Designing a minibinder for a bacterial response regulatory domain

The starting design is an 80-residue helical minibinder that lays its first two helices against the target, a bacterial response regulatory domain-containing protein. Nothing here is measured: structures and outcomes alike are computed.

Target sequence: MFKILIVDPNDPFRRSLKKVLVNRFPFVDIREASDGSQGSAMVPDFSPNLIFLEMHLPSESGLDLARHIKIDHPDIIIVILTSYDLPEYQAAAKQSGVEHLVPKDDWTGEDMIALVQTILTDLNVKDQSLQDQHQPQGHSL

Starting design: NKKRKKKILKRLKRKARKLLKKIKEFLKKGYKLDDDEENDFDFEFYAIESNYEKYVKGDEEMDRLLFEIKEEFELLLRRR

The two are predicted to dock like this:
């Protein structure tokens, strides 16, 4: 089962992202955290494949959290959500092993869906057993 | 820092005006949203609002834009 963790202190935005993804990918397990401490504590037990992570969390940087997560879990894909489109943030994200750094208001719900679809497709190419284990249940639109 | 806030605000205003225009066009056409479209509008709005709240807040024109978007979107949703 594909697992997504969303770490963002803004409750309405966090819920809206979850709704967009669940509506298109009803088979995805999506959990939420409102701060970095809660999100970090969930990683070992939930084992997410993908984390959406706010750049500026209460009491810590999302880039610092991503770096720490990547040390122990290099296979987790991390997408940083921010308000800034600065070259130094792109460089810092690359150093932290973050796959994507995206200004939160620059991407639509369709863009987020396309990103998740691309990630799902890439994992399916690397591991055909995931596709073979899941019987089609119905058409998802 | 003040320069960055102005740059962010300019971007957010542009996106907010675009969203408001799209909602008004849907209202004018009598268009009925499906669930995916509703979720997309919600996402776009709250992405704008989240960045505004976090990094700028306090701009009178932006406050009016966000309020108007919410009002017009509620009208659009009532057609469902």
């Amino acid at each position: 089962m594909f697992k997504i963790l969303i770490v963002d202190p803004n409750d309405p935005f966090r819920r809206s992202l979850k709704k967009v993804l669940v509506n298109r990918f009803p088979f995805v397990d999506i959990r939420e955290a409102s701060d970095g401490s809660q999100g970090s504590a969930m990683v070992p037990d939930f084992s997410p494949n993908l984390i959406f992570l706010e750049m500026h969390l209460p009491s810590e940087s999302g880039l610092d959290l991503a770096r720490h997560i990547k040390i122990d879990h290099p296979d987790i894909i991390i997408v940083i959500l921010t308000s800034y489109d600065l070259p130094e943030y792109q460089a810092a994200a690359k150093q932290s092993g973050v796959e994507h750094l995206v200004p939160k208001d620059d991407w639509t719900g369709e863009d987020m869906i396309a990103l998740v679809q691309t990630i799902l497709t890439d994992l399916n190419v690397k591991d055909q057993s995931l596709q073979d284990q899941h019987q089609p249940q119905g058409h998802s639109l | 820092n003040k320069k960055r806030k102005k740059k962010i605000l300019k971007r957010l205003k542009r996106k907010a005006r675009k969203l408001l225009k799209k909602i008004k066009e849907f209202l004018k056409k009598g268009y009925k949203l499906d669930d995916d479209e509703e979720n997309d509008f919600d996402f776009e709005f709250y992405a704008i609002e989240s960045n505004y709240e976090k990094y700028v807040k306090g701009d009178e024109e932006m406050d009016r834009l966000l309020f108007e978007i919410k009002e017009e979107f509620e009208l659009l949703l009532r057609r469902r």

Binder helix 1 runs past the target's loops around Y84 and D105. On helix 2, F43 sits among the target's F13, L17, V20 and M112, while S50 through Y55 meet a polar patch including target N10, H56 and K104. Mutations always refer to the binder, and each mutant is compared with the incumbent, the best design so far.

Q: What does R79→K do on helix 3?

A: Predicted binding is essentially unchanged. Neither side chain makes steady contact with the target, and both are positive, which probably explains the indifference. The starting design remains the incumbent.

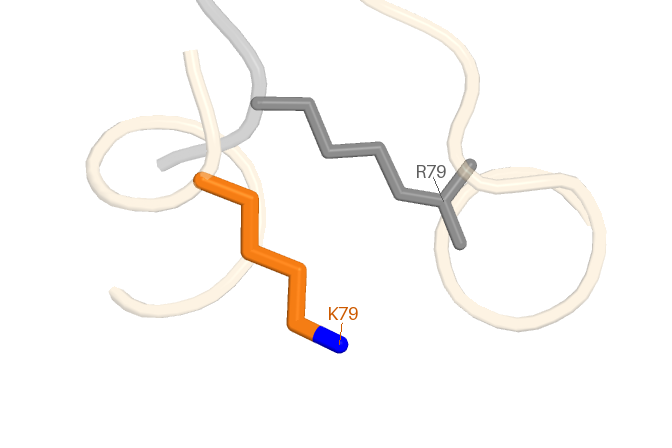
R79→K, with no target residue near enough to draw; close-ups show old side chains in gray, new ones in orange and target residues in blue. The close-ups each come from a single predicted structure, whose polar contacts are dashed; a bond that most other predictions lack is treated as absent in the text.

Q: How about F43→M with Y55→F, both on helix 2?

A: This mutant is predicted to bind far more weakly and is dropped. M43 reaches the same target residues as phenylalanine, but a flexible chain may fill that hydrophobic site less well than a ring. Without its hydroxyl, F55 loses the hydrogen bonds to target E54 and H56, and it also leaves Y84. Either mutation could be responsible.

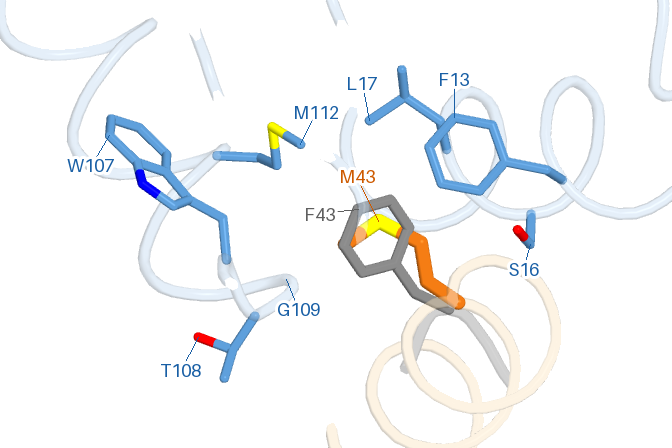
F43→M among target F13, S16, L17 and M112.

Q: What if helix 1 takes I8→F?

A: Predicted binding stays about level, so the incumbent stands. I8 rests against target Y84, whereas the ring meets S83, apparently trading one contact for another.

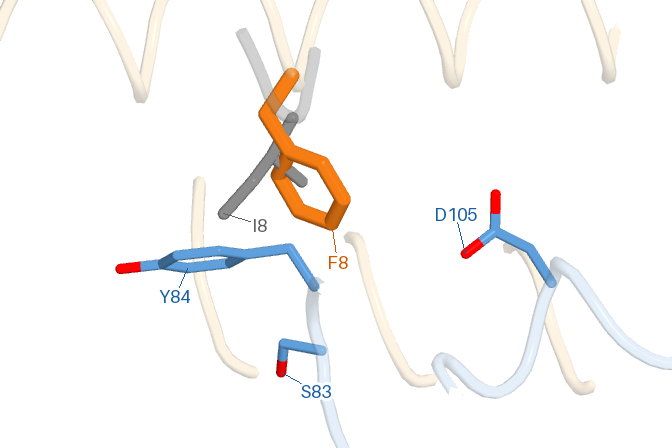
I8→F beside target S83, Y84 and D105.

Q: And D36→Y, on helix 2?

A: It is expected to make little difference and is not kept. A hydrogen bond to target N23 gives way to a ring lying against N23 and R24, which may compensate.

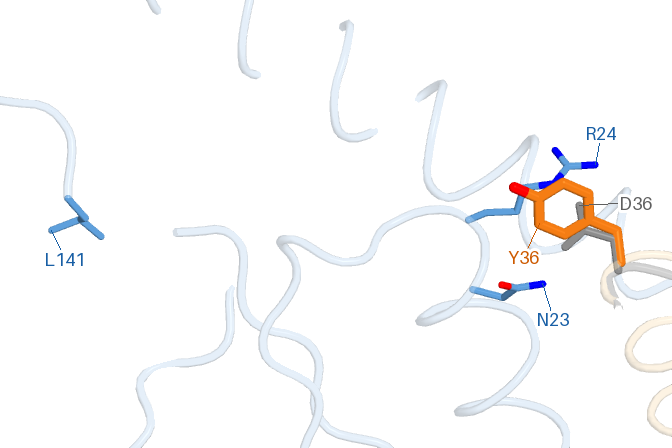
D36→Y near target N23 and R24.

Q: What comes of L12→K, F43→L and Y55→M together?

A: The trio is expected to hurt badly and is discarded. K12 gains a salt bridge to target D105 and a hydrogen bond to the S83 backbone. However, the smaller L43 no longer reaches target T108, G109 or M112, and M55 retains only Y84. Losing the two aromatic side chains plausibly outweighs the new bonds.

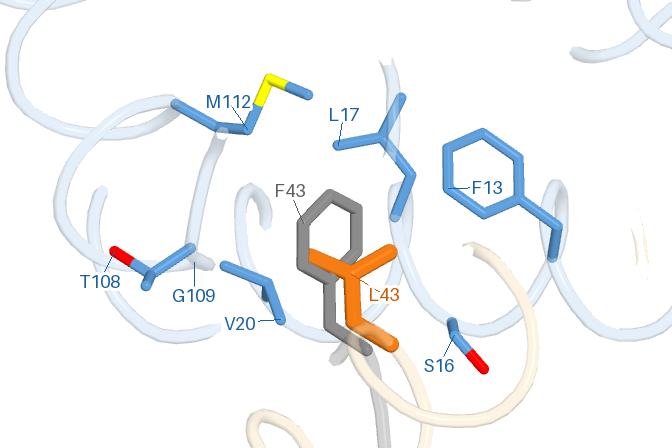
F43→L with target F13, L17, V20, T108, G109 and M112.

Q: Where do D40→H, S50→L and E53→Q take helix 2?

A: Predicted binding is reduced, and the incumbent stays. H40 removes a negative charge near target E110 and adds contact with V20. But L50 cannot make serine's hydrogen bond to target K104, and Q53 lets go of N10. A greasy side chain may suit this polar patch poorly, though the mutations are not tested separately.

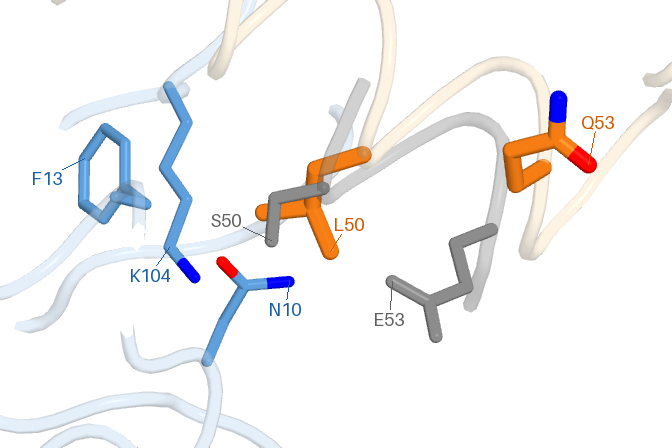
S50→L and E53→Q by target N10, F13 and K104.

Q: How does N51→Y fare alongside K54→M?

A: The mutant is expected to be a weaker binder and is set aside. Y51 lies against target S83 and D105 without asparagine's hydrogen bond to D105. M54 only grazes target H56, whose backbone the lysine bonded to. This end of helix 2 seems to depend on well-placed hydrogen bond donors.

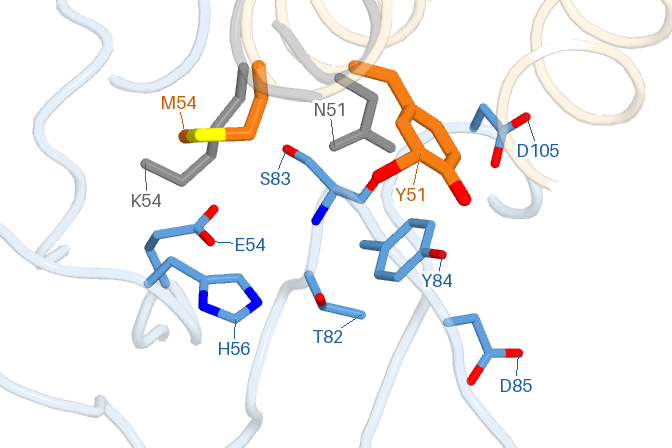
N51→Y and K54→M near target E54, H56, S83 and D105.

Q: What happens with K15→R, Y46→W and E53→S?

A: Predicted binding falls sharply, and the mutant is dropped. In the incumbent, K15 engages target D105 and D106, Y46 covers P12, F13 and S16, and E53 bonds to N10. The mutant cannot be placed reliably on the target, so there are no new contacts to explain the loss.

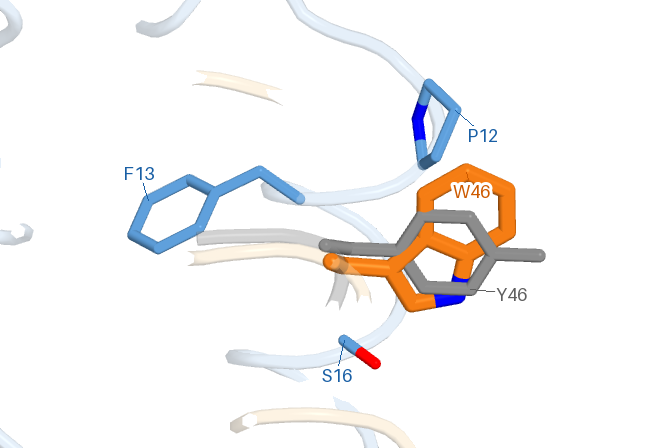
Y46→W with target P12, F13 and S16.

Q: What about A47→G with K54→P?

A: The pair is expected to hurt and is not adopted. Removing alanine's methyl leaves only faint contact with target F13, K104 and D105. P54 gives up lysine's hold on target E54 and H56, and binder S50 loses its bond to K104. Proline lacks a backbone NH and may distort the helix, making it the likelier culprit.

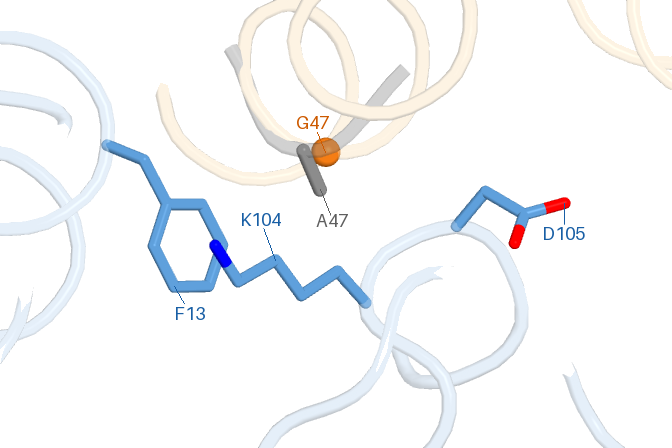
A47→G facing target F13, K104 and D105.

Q: Suppose L12→Y is paired with D36→N?

A: This mutant is predicted to bind more weakly, leaving the incumbent in place. The mutated positions keep their partners, target D105 and N23 respectively, so their own contacts do not explain it. Elsewhere, binder R11, N51 and E53 lose hydrogen bonds while N51 and K54 find new ones, suggesting a small rearrangement.

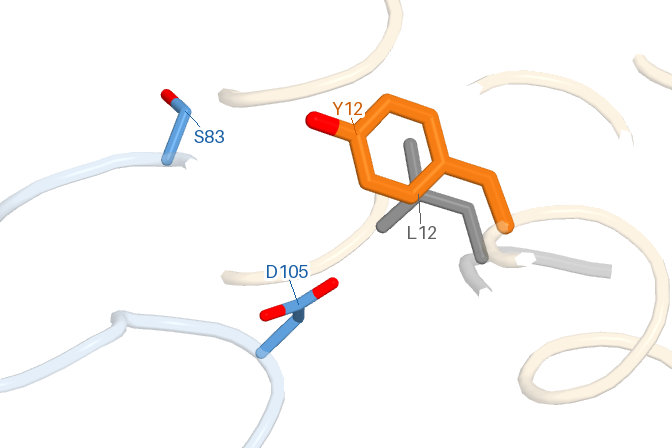
L12→Y beside target S83 and D105.

Q: What does shortening E53→D do?

A: Predicted binding is much the same, and E53 stays. Aspartate keeps the charge but loses the hydrogen bond to target N10, so that bond appears dispensable.

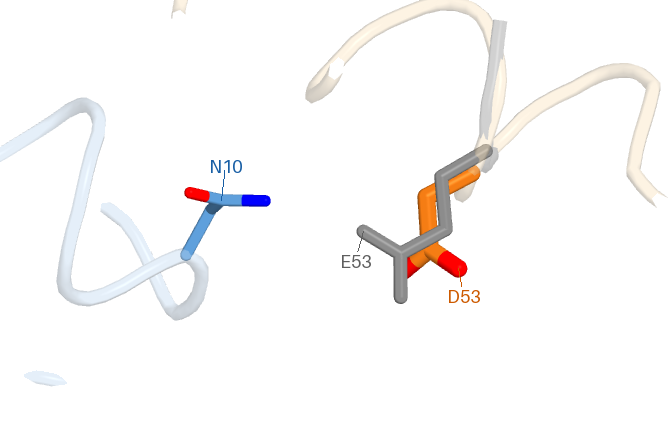
E53→D near target N10.

Q: What follows from K15→N on helix 1?

A: This mutant is predicted to bind more tightly and becomes the incumbent. Lysine had a salt bridge to target D106 and a hydrogen bond to the D105 backbone. Asparagine keeps the backbone bond and adds hydrogen bonds to both aspartate side chains. Binder R14 now forms a salt bridge with D106, and R11 leans against it. A short amide may fit this acidic loop more closely while leaving room for the arginines.

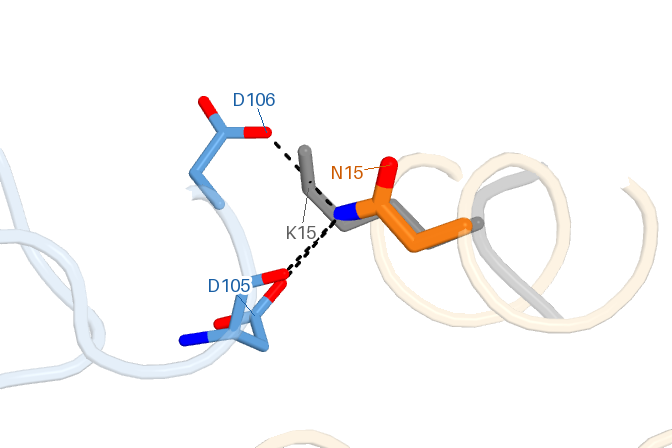
K15→N with target D105 and D106.

Q: With N15 in place, what do R11→Y and A47→D bring?

A: They are expected to hurt severely and are rejected. No trustworthy bound arrangement emerges, so only the old contacts offer clues. Tyrosine cannot replace R11's salt bridge to target D105, and aspartate would put a charge where alanine's methyl meets target F13. Either could be costly.

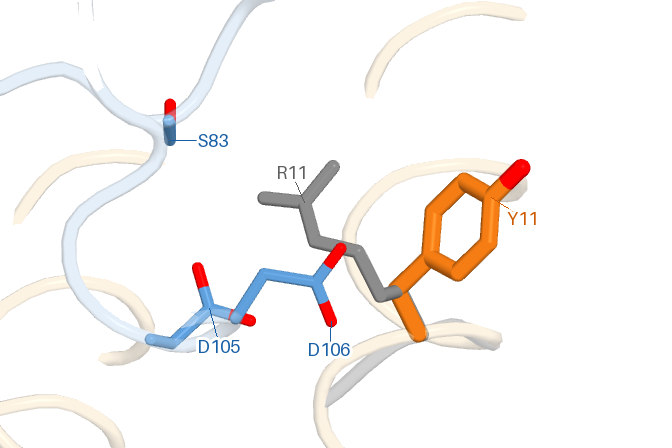
R11→Y, overlaid on the earlier design's pose, with target S83, D105 and D106.

Q: How does L12→F do with D36→E?

A: Predicted binding is improved, and both mutations pass into the new incumbent. F12 extends leucine's contact with target D105 to S83. The longer E36 exchanges the hydrogen bond to target N23 for a salt bridge with R24, despite nearing the negative E110. Extra surface and a charge pair are both plausible gains, but the credit cannot be divided.

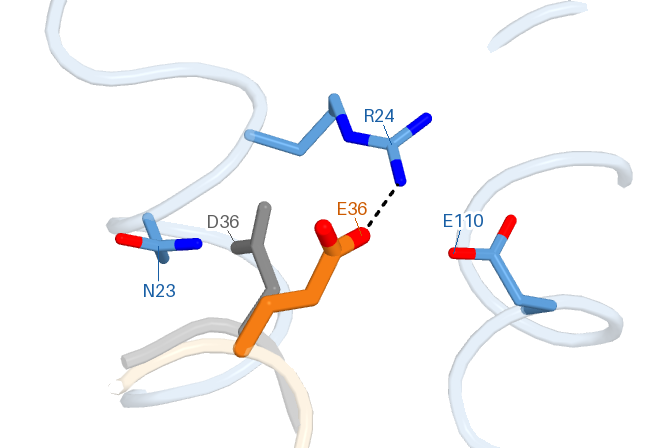
D36→E near target N23, R24 and E110.

Q: What about R4→W, E36→D and S50→E?

A: The mutant is expected to be a much weaker binder and is discarded. W4 stays against target Y84 and L86 but forfeits a salt bridge that R4 makes to E88 in the incumbent. D36 retreats from target R24 to N23. E50 pairs with target K104, yet brings its charge close to the acidic D8 and E54, where repulsion may outweigh that attraction.

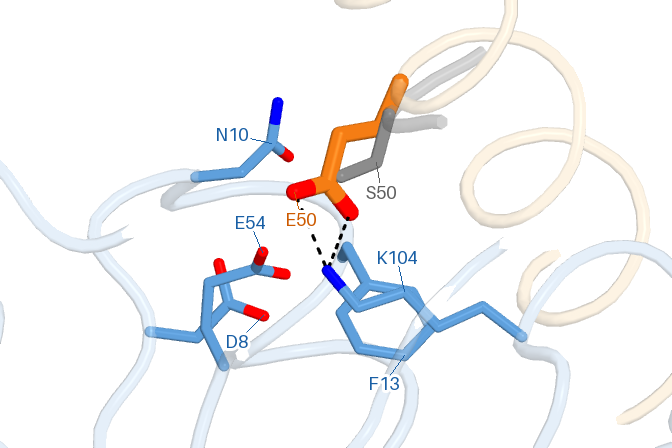
S50→E amid target D8, N10, F13, E54 and K104.

Q: And S50→Q on its own?

A: Predicted binding is greatly reduced, so serine stays. Glutamine still hydrogen bonds to target K104 but loses contact with F13. On helix 1, R11 loses its bond to the target's S83 backbone, and N15 its bonds to the D105 and D106 side chains. Since glutamine is neutral, size is the likely problem: a longer side chain may shift the whole binder. That would also fit the mutants carrying leucine and glutamate here.

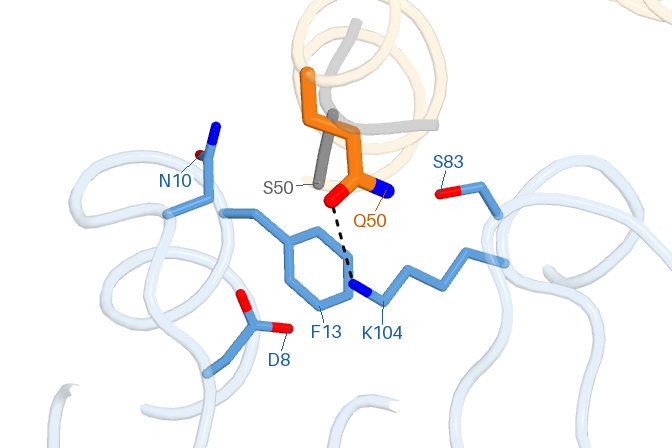
S50→Q with target D8, N10, F13, S83 and K104.

Q: What results from R4→E, E44→Q and A47→G?

A: The combination is expected to help and takes over as incumbent, though the mutated positions do not show why. E4 keeps target Y84 but loses L86 and the E88 salt bridge, Q44 touches T108 as glutamate did, and G47 only brushes F13, K104 and D105. Binder N39 gains contact with target K19 and V20, and D40 with T108, so helix 2 may settle closer. Glycine's presence here also supports suspecting proline in the earlier pair.

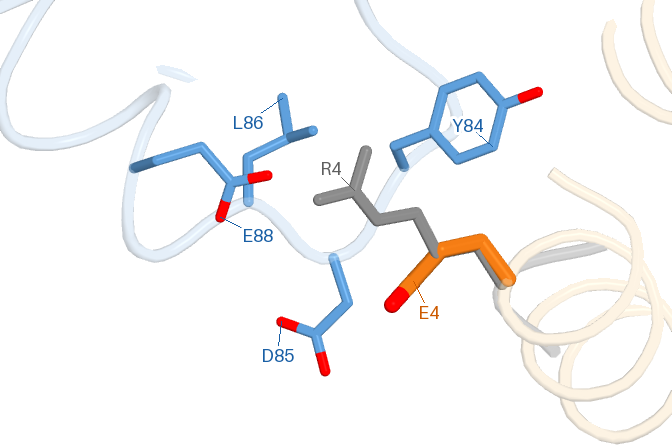
R4→E near target Y84, D85, L86 and E88.

Q: What if F12→L and N15→K restore those starting residues?

A: The mutant is predicted to bind more weakly, so F12 and N15 stay. L12 still touches target D105. K15 regains the salt bridge to D106 but gives up asparagine's hydrogen bonds, and binder N51 loses close contact with target K104 and D105. This agrees with the earlier gain from N15, without isolating the role of F12.

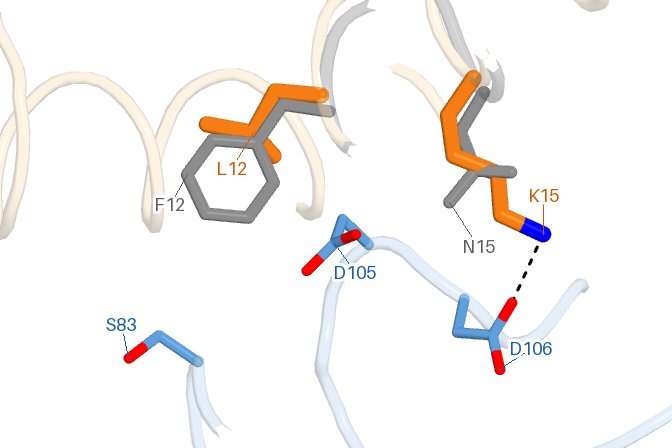
N15→K and F12→L by target S83, D105 and D106.

The best design overall carries R4→E, L12→F, K15→N, D36→E, E44→Q and A47→G. It is expected to be a much stronger binder than the start, and its interface is modelled with confidence.

Final design: NKKEKKKILKRFKRNARKLLKKIKEFLKKGYKLDDEEENDFDFQFYGIESNYEKYVKGDEEMDRLLFEIKEEFELLLRRR

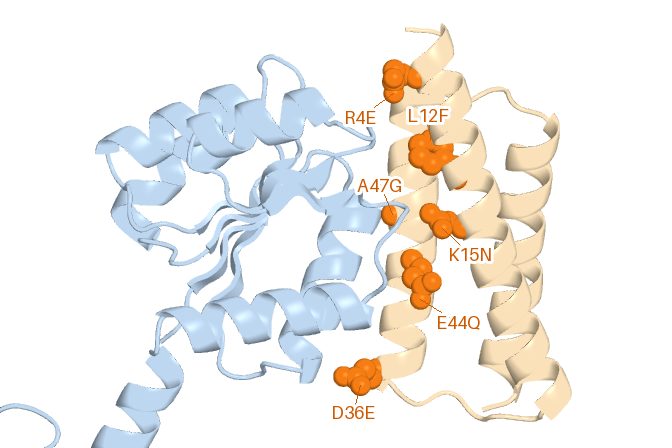
The final complex, with the target pale blue, the binder pale orange and side chains that differ from the start as orange spheres.

So what does this target want? The predictions favor an aromatic anchor, F43, in the hydrophobic site formed by target F13, L17, V20 and M112, with Y46 covering P12 and F13. At the polar end of helix 2, they favor a small serine at 50 beside target N10 and K104, and hydrogen bond donors in N51, K54 and Y55. The target's acidic D105 and D106 suit binder R11 and a short amide at 15. F12 against target D105 and E36 paired with R24 are favored as a combination, while binder positions 8, 53 and 79 tolerate the single mutations tried.

The clearest predicted liability is a larger side chain at binder position 50. With less certainty, since these come only in combinations, the predictions also argue against removing the ring at 43 or the tyrosine at 55, losing R11, putting an acid at 47, or placing methionine or proline at 54.